Researcher: The target is a DUF4287 domain-containing protein: MKGLKRRENMTYKAYIDNIKAKTGKGPEYFQKLAKQKGLEKHAELLSWLKSDCGLGYGHANAIILYIKDPELARKKLAEDTKREKDRK

The starting nanobody, numbered sequentially, is: EVQLQASGGGLVQAGGSLRLSCAASGSTSSLGRMAWYRQSPGKERELVAKSAIMNSTYADSVKGRFTISNDAAKNTVDLQMNSLKPEDTAVYYCNAARIRRLAGGLGYDNVWGQGTQVTVSS

Predicted starting complex, target first:
């Protein structure tokens, strides 16, 4: 078994941008659907997002953060946006 | 209280194409993903394609030939079938998973449409 692998970590914004690029939908769309379906618990949301919506684990967790703590999600998006601009 | 209406089946020569359509109506707020299944004579019903907002899945036998597309807001699902083979001959069924809350987690009930015959001649 190999030791620790190096790989590029996706930022929160990268997950959200990837979802938008592939689906045309932002996280608010999934929030609305989850509310309509009465899904609240993390396990319920994760199962639904992976099984019914076709998201991978990282993408699903990005959406769950937006659903459960939208202020933190928006803060992370703002921080990631600033970090991208500062990298130039 | 939820109805699925499928259309688009028929007879086609090998190498040809067909497009199946399915629309859900009624109490659709509890519906989850939609899918297409098929059943050939003497075989069990099998999943053909499962629609998802981000990553749809396909049976190995149809990958690259069939494309499922959905509009989750409208509760519709289409199956574009290209490069059809005689082995694709089957009754095709539209399916939706209806979300149920169970003790300890989510459950699903299957909602089935009437089948539509697809026949691919050699």
């Amino acid at each position: 078994m190999k030791g620790l692998k190096r790989r590029e970590n996706m930022t929160y914004k990268a997950y959200i941008d990837n979802i938008k690029a592939k689906t045309g939908k932002g996280p608010e769309y999934f929030q609305k659907l989850a509310k309509q379906k009465g899904l609240e618990k993390h396990a319920e949301l994760l199962s639904w997002l992976k099984s019914d919506c076709g998201l991978g684990y990282g993408h699903a967790n990005a959406i769950i953060l937006y659903i459960k703590d939208p202020e933190l999600a928006r803060k992370k998006l703002a921080e990631d946006t600033k970090r991208e601009k500062d990298r130039k | 209280e939820v109805q699925l209406q499928a259309s688009g089946g028929g007879l086609v020569q090998a190498g040809g194409s067909l497009r199946l359509s399915c629309a859900a109506s009624g109490s659709t707020s509890s519906l989850g993903r939609m899918a297409w299944y098929r059943q050939s004579p003497g075989k069990e019903r099998e999943l053909v394609a499962k629609s998802a907002i981000m990553n749809s899945t396909y049976a190995d036998s149809v990958k690259g030939r069939f494309t499922i597309s959905n509009d989750a807001a409208k509760n519709t699902v289409d199956l574009q079938m290209n490069s059809l083979k005689p082995e694709d001959t089957a009754v095709y069924y539209c399916n939706a998973a209806r979300i149920r809350r169970l003790a300890g987690g989510l459950g699903y009930d299957n909602v089935w449409g009437q089948g539509t015959q697809v026949t691919v001649s050699s």

Modeller: All structures and mutation effects here are computed predictions, not measurements.

Researcher: The first round changes the binder's A to E at position 52 in CDR2 and R to K at 101 in CDR3. A52 rests against target C53, while R101 bonds to target G38's backbone and forms a salt bridge with E44. What does this do to the strength of the complex?

Modeller: It is predicted to weaken it, leaving no reliable binding arrangement. Glutamate may crowd alanine's spot, and lysine may not bridge both partners as arginine does.

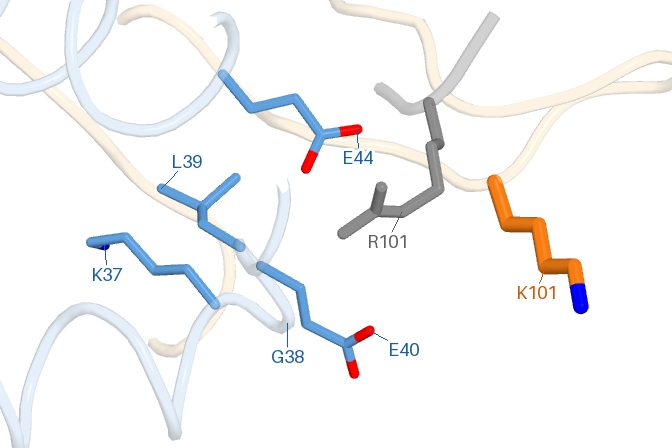
R to K at 101, overlaid on the parent's pose near target G38 and E44, with the old side chain gray, the new orange and target residues blue. The close-ups each come from a single predicted structure, whose polar contacts are dashed; a bond that most other predictions lack is treated as absent in the text.

Researcher: Next are N to D at 55, I to V at 99 and Y to F at 108. These residues meet target G54's backbone, K37 and D52, respectively. Is that deleterious to binding?

Modeller: Yes, predicted binding falls and the placement becomes uncertain. Aspartate cannot donate asparagine's hydrogen bond, valine is shorter, and phenylalanine lacks a hydroxyl; any could matter.

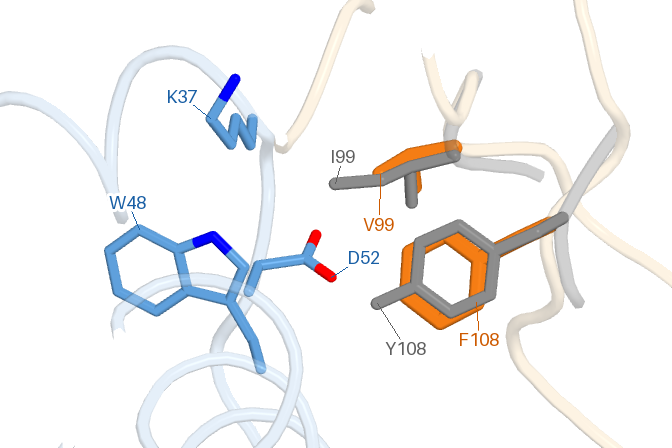
Y to F at 108 and I to V at 99, overlaid near target K37 and D52.

Researcher: In CDR1, take G to M at 32 and R to I at 33. G32 grazes target K37 and D52, and R33 lies against D52. What happens to binding?

Modeller: It likely goes down, with no dependable pose. Both replacements are hydrophobic, probably a poor match for these charged neighbours.

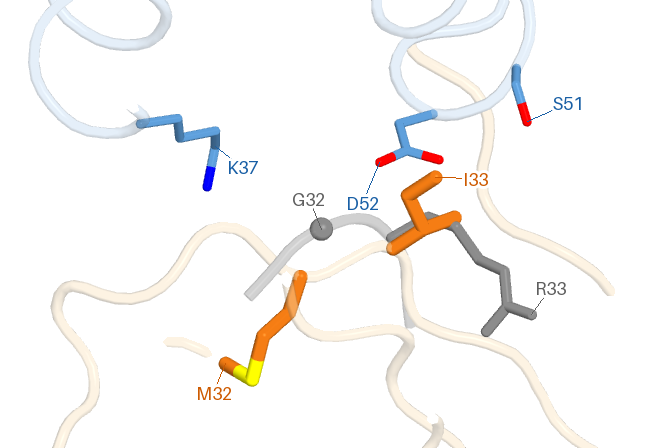
R to I at 33 and G to M at 32, overlaid near target K37 and D52.

Researcher: Consider K to E at 50, I to V at 53 and N to D at 55. K50 brushes target S51, I53 nestles against T23, F30 and C53, and N55 bonds to G54. Would binding suffer?

Modeller: Yes, it is expected to, and the docking is unresolved. Added negative charge near target D52, or reduced hydrophobic contact at binder position 53, could be responsible.

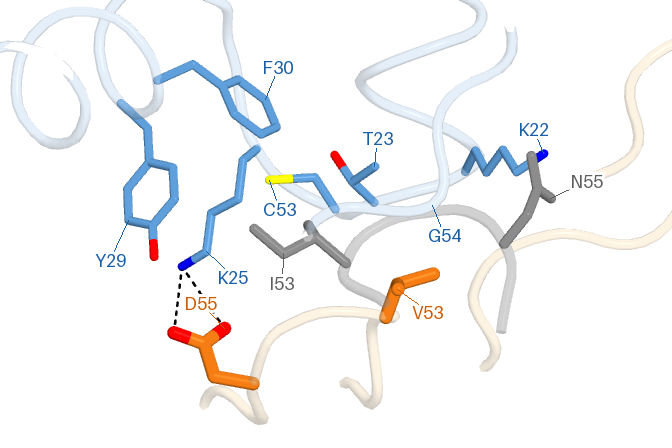
I to V at 53 and N to D at 55, with target T23, F30, C53 and G54.

Researcher: What do R to L at 101 and L to F at 106 do to the complex? R101 holds target G38 and E44, and L106 leans on L39 and E44.

Modeller: They weaken it in the prediction, and no clear pose emerges. Leucine cannot make arginine's polar bonds, though the bulkier phenylalanine may also contribute.

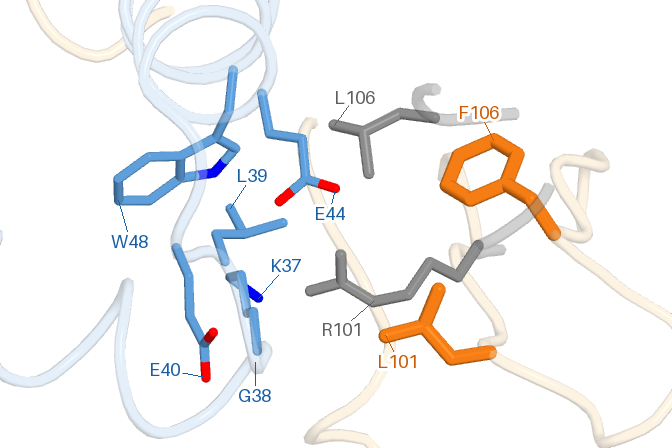
L to F at 106 and R to L at 101, overlaid near target G38, L39 and E44.

Researcher: Is I to V at 99, beside target K37, deleterious together with Y to W at 108, beside target D52?

Modeller: Yes, the pair is predicted to be deleterious, and its position is uncertain. Valine may leave a gap, or tryptophan may fit tyrosine's space poorly.

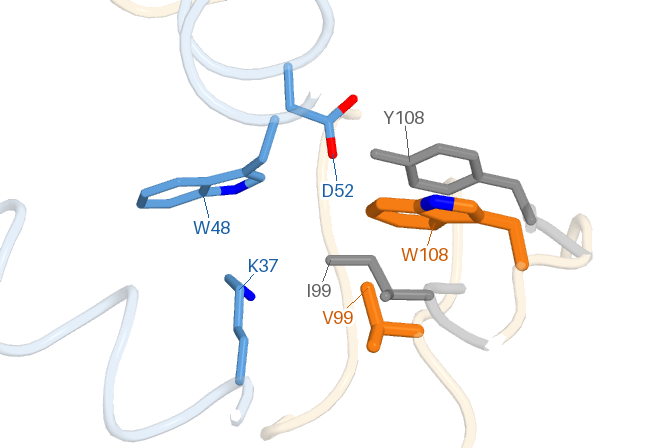
Y to W at 108 and I to V at 99, overlaid near target K37, W48 and D52.

Researcher: What happens with A to Y at 52, which contacts target C53, and I to L at 99, which contacts target K37?

Modeller: Binding likely drops, without a trustworthy pose. I suspect the large ring replacing a methyl group, but the mutations aren't separated.

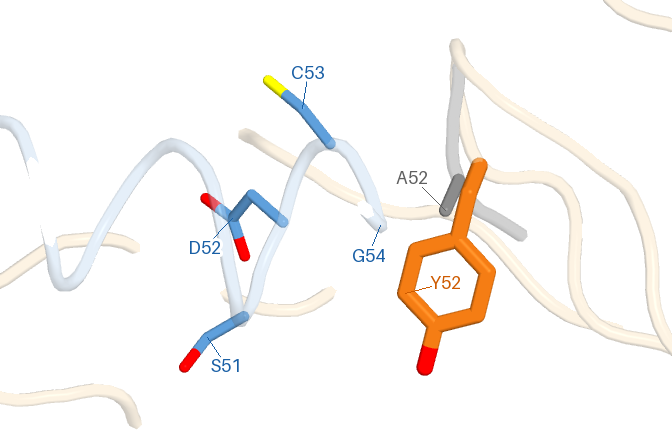
A to Y at 52, with target D52, C53 and G54.

Researcher: Now M to L at 54 and L to D at 106. M54 sits among target I19, K22, T23, L55 and H59, with a backbone bond to C53. L106 touches target L39 and E44. Would binding suffer?

Modeller: Yes, modelled binding suffers and the nanobody has no settled placement. Branched leucine may not follow methionine's path, and aspartate may repel E44.

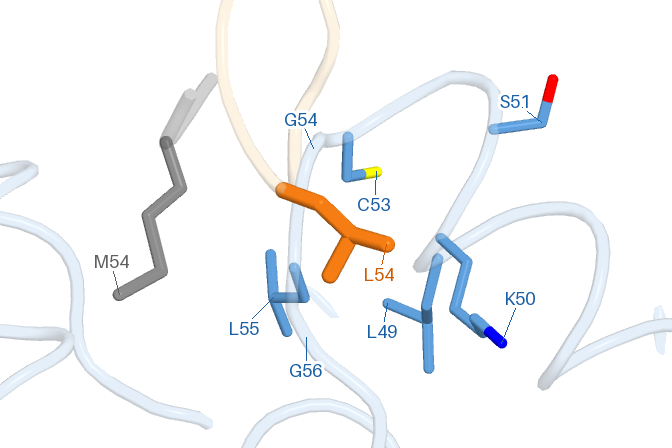
M to L at 54, overlaid near target C53, G54 and L55.

Researcher: Take S to N at 30, L to I at 31 and L to I at 106. S30 has no lasting contact, L31's backbone bonds to target K37, and L106 meets L39 and E44. What does this do to the complex?

Modeller: It is predicted to strengthen it, so this becomes the parent sequence. N30 grazes target K37, and I31 keeps the backbone bond. I106 contacts target E44, S47 and W48, while binder I99 gains L39. Better packing around this hydrophobic patch may help, though no mutation is isolated.

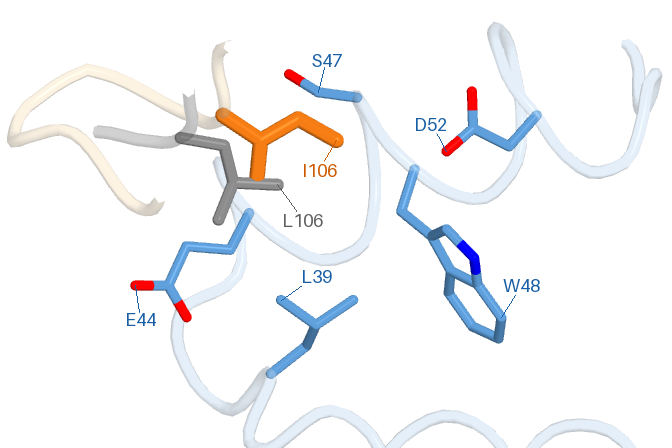
L to I at 106, with target L39, E44, S47 and W48.

Researcher: Next come M to Y at 54, N to H at 55 and L to K at 102. M54 occupies the site around target I19 and L55, N55 bonds to G54, and L102 has no steady partner. Are these deleterious?

Modeller: Yes, severely so in the prediction, with no credible pose. Rigid rings may be too bulky for this closely fitted stretch of CDR2.

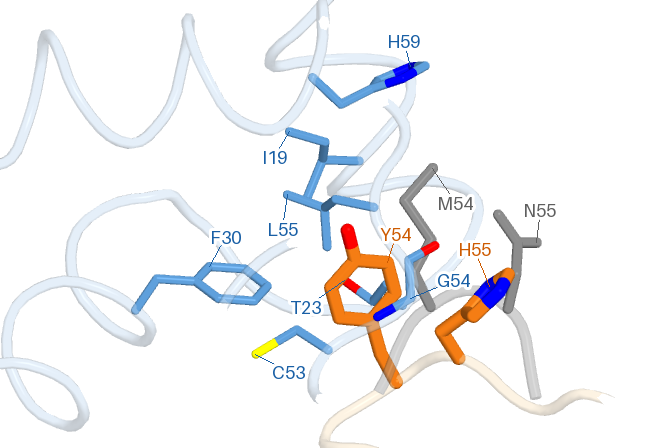
M to Y at 54 and N to H at 55, overlaid near target I19, G54 and L55.

Researcher: What happens with G to P at 32, which brushes target D52, and I to L at 99, which rests on target L39?

Modeller: Binding likely goes up, and both mutations join the parent sequence. P32 has no steady contact, but L99 reaches target W48 as well as L39. Binder N30 gains a hydrogen bond to K37, and R33 a salt bridge with D52. Proline may steady CDR1 while leucine extends the packing. This also hints that tyrosine caused the earlier loss involving L99, although the background differs.

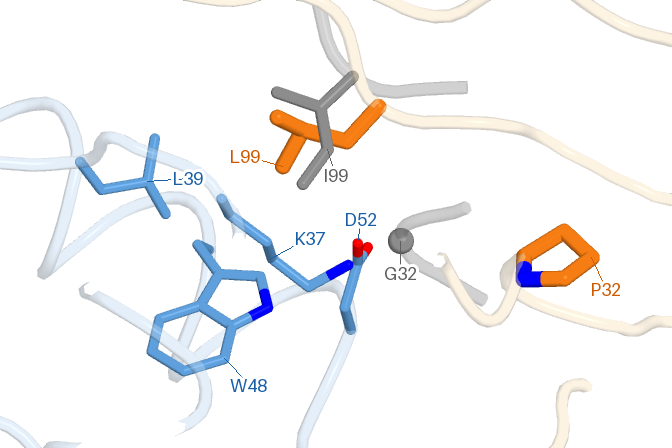
I to L at 99 and G to P at 32, with target K37, L39, W48 and D52.

Researcher: Suppose N to E at 30, I to K at 106 and Y to K at 108. N30 bonds to target K37, I106 contacts E44, S47 and W48, and Y108 bonds to D52. Would binding suffer?

Modeller: Yes, predicted binding falls sharply and the arrangement is unresolved. Each new charge has an opposite one nearby, but that apparently cannot replace the original packing and hydrogen bonds.

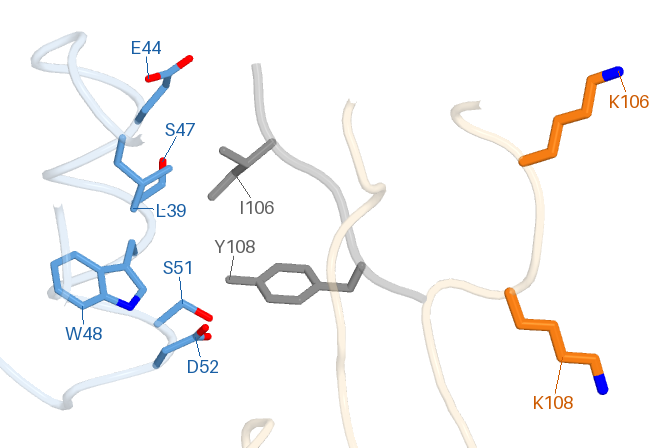
I to K at 106 and Y to K at 108, overlaid near target E44, W48 and D52.

Researcher: What do R to W at 101 and G to S at 105 do to the complex? R101 engages target G38, L39 and E44, while G105 only skims E44.

Modeller: They are expected to weaken it greatly, leaving no firm pose. Tryptophan forfeits the salt bridge, and serine may restrict a turn that needs glycine.

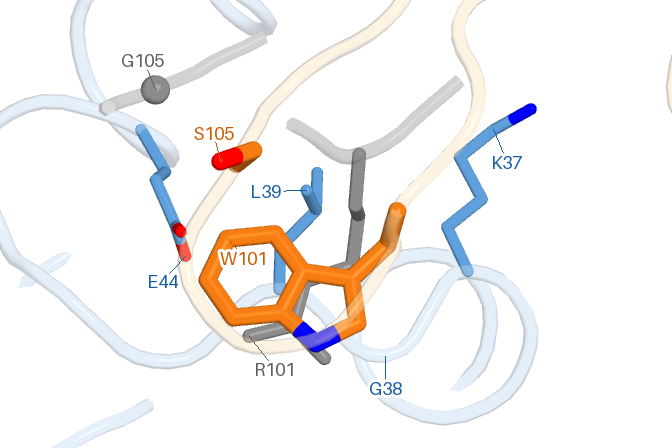
R to W at 101 and G to S at 105, overlaid near target G38 and E44.

Researcher: Is N to S at 30 deleterious with N to D at 110? N30 bonds to target K37, and N110 has no regular contact.

Modeller: Yes, strongly, according to a prediction that yields no reliable placement. Serine may fall short of K37, but the starting design docked with serine, so contacts don't fully explain this.

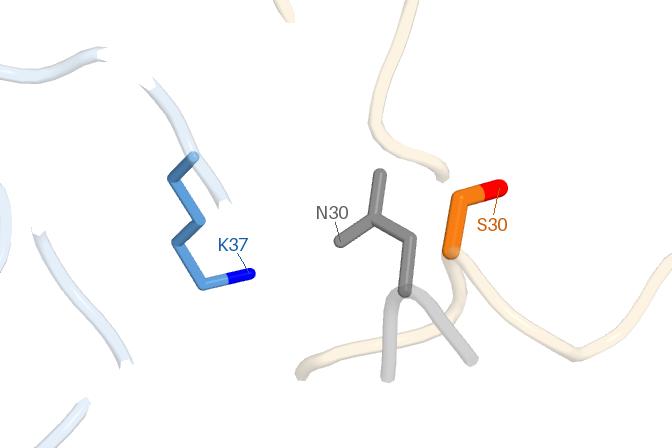
N to S at 30, overlaid near target K37.

Researcher: What happens with L to F at 99, against target L39 and W48, and Y to F at 108, bonded to target D52?

Modeller: Binding likely plunges, and the pose is uncertain. Phenylalanine may overfill position 99, and at 108 it lacks the hydroxyl suited to aspartate.

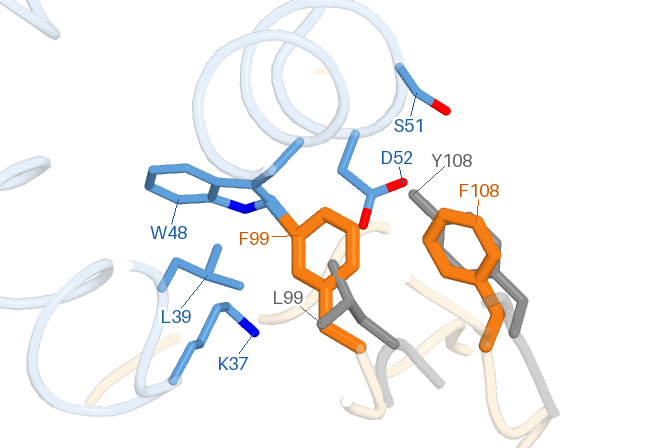
L to F at 99 and Y to F at 108, with target L39, W48 and D52.

Researcher: Would binding suffer from S to N at 56 and I to L at 106? S56 has no stable contact, while I106 touches target E44, S47 and W48.

Modeller: No, predicted binding improves, giving a new parent sequence. N56 also stays clear, L106 returns to target L39 and E44, and binder I53 loses its backbone bond to C53. These contacts don't explain the gain. Both leucine and isoleucine appear acceptable at 106.

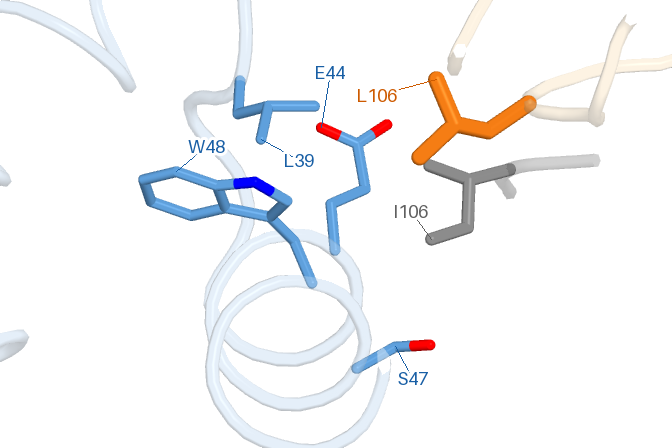
I to L at 106, with target L39, E44, S47 and W48.

Researcher: What do L to V at 99 and Y to W at 108 do to the complex? The parent's residues contact target L39 and W48, and D52, respectively.

Modeller: Modelled binding weakens greatly, with no convincing pose. This pair also lost earlier, perhaps because valine reaches less far and tryptophan repositions the hydrogen-bond donor.

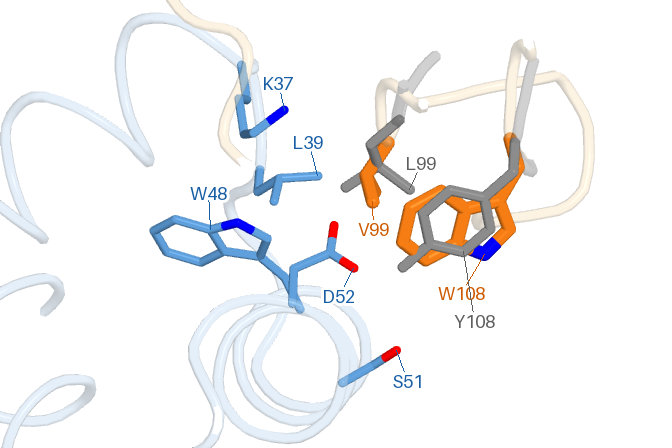
L to V at 99 and Y to W at 108, with target L39, W48 and D52.

Researcher: Consider I to L at 31, N to S at 55 and Y to R at 108. I31 grazes target K37, N55 bonds to K22 and G54, and Y108 to D52. Is this deleterious?

Modeller: Yes, predicted binding declines. L31 makes a backbone bond to K37 and R108 a salt bridge with D52, but S55 only skims target C53 and G54. Losing asparagine's hydrogen bonds may outweigh those gains.

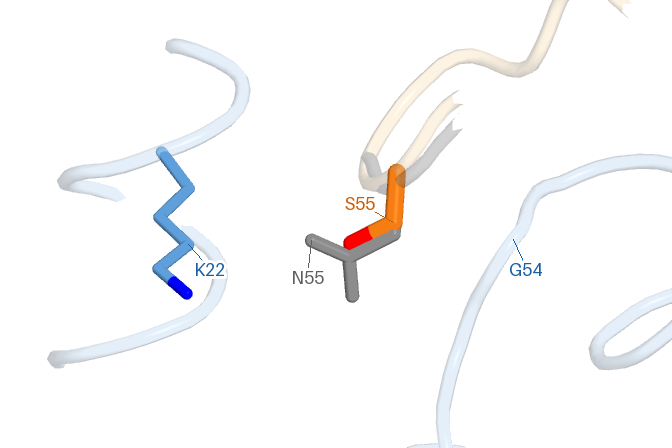
N to S at 55, with target K22 and G54.

Researcher: What happens with M to L at 54, in the site around target I19, L55 and H59, and Y to R at 108, beside target D52?

Modeller: Binding likely falls steeply, with no dependable arrangement. R108 still allowed docking in the previous round, which casts suspicion on losing methionine without proving it.

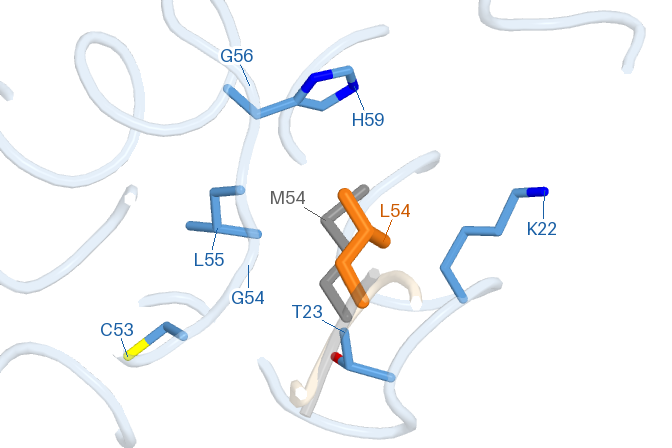
M to L at 54, with target K22, T23, L55 and H59.

Researcher: Which design is best overall?

Modeller: The current parent sequence, carrying N30, I31, P32, N56 and L99. It is predicted to bind far better than the start, with moderate confidence in its interface: EVQLQASGGGLVQAGGSLRLSCAASGSTSNIPRMAWYRQSPGKERELVAKSAIMNNTYADSVKGRFTISNDAAKNTVDLQMNSLKPEDTAVYYCNAARLRRLAGGLGYDNVWGQGTQVTVSS

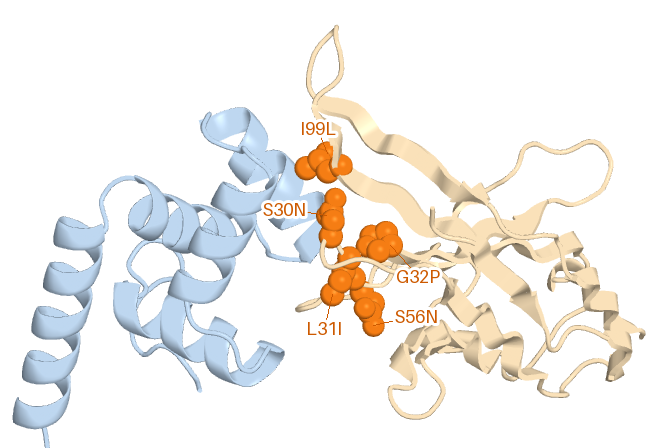
The final complex, with the target pale blue, the binder pale orange and changed side chains as orange spheres.

Researcher: What does this target want from a binder?

Modeller: In CDR2, the predictions favor small A52 against target C53, hydrophobic I53 against T23, Y29 and F30, and flexible M54 between I19, L55 and H59. Binder K50 and N55 add hydrogen bonds to target S51, K22 and G54.

In CDR3, they favor leucine at 99 and leucine or isoleucine at 106, around target L39 and W48, with R101 bridging G38 and E44. Binder Y108 and R33 engage target D52, while N30 bonds to K37, with proline nearby at 32.

They disfavor new rings at binder positions 52, 54 and 99, charges at 106, and replacing N55, R101 or Y108. Because the mutations came in groups, these individual preferences remain inferences.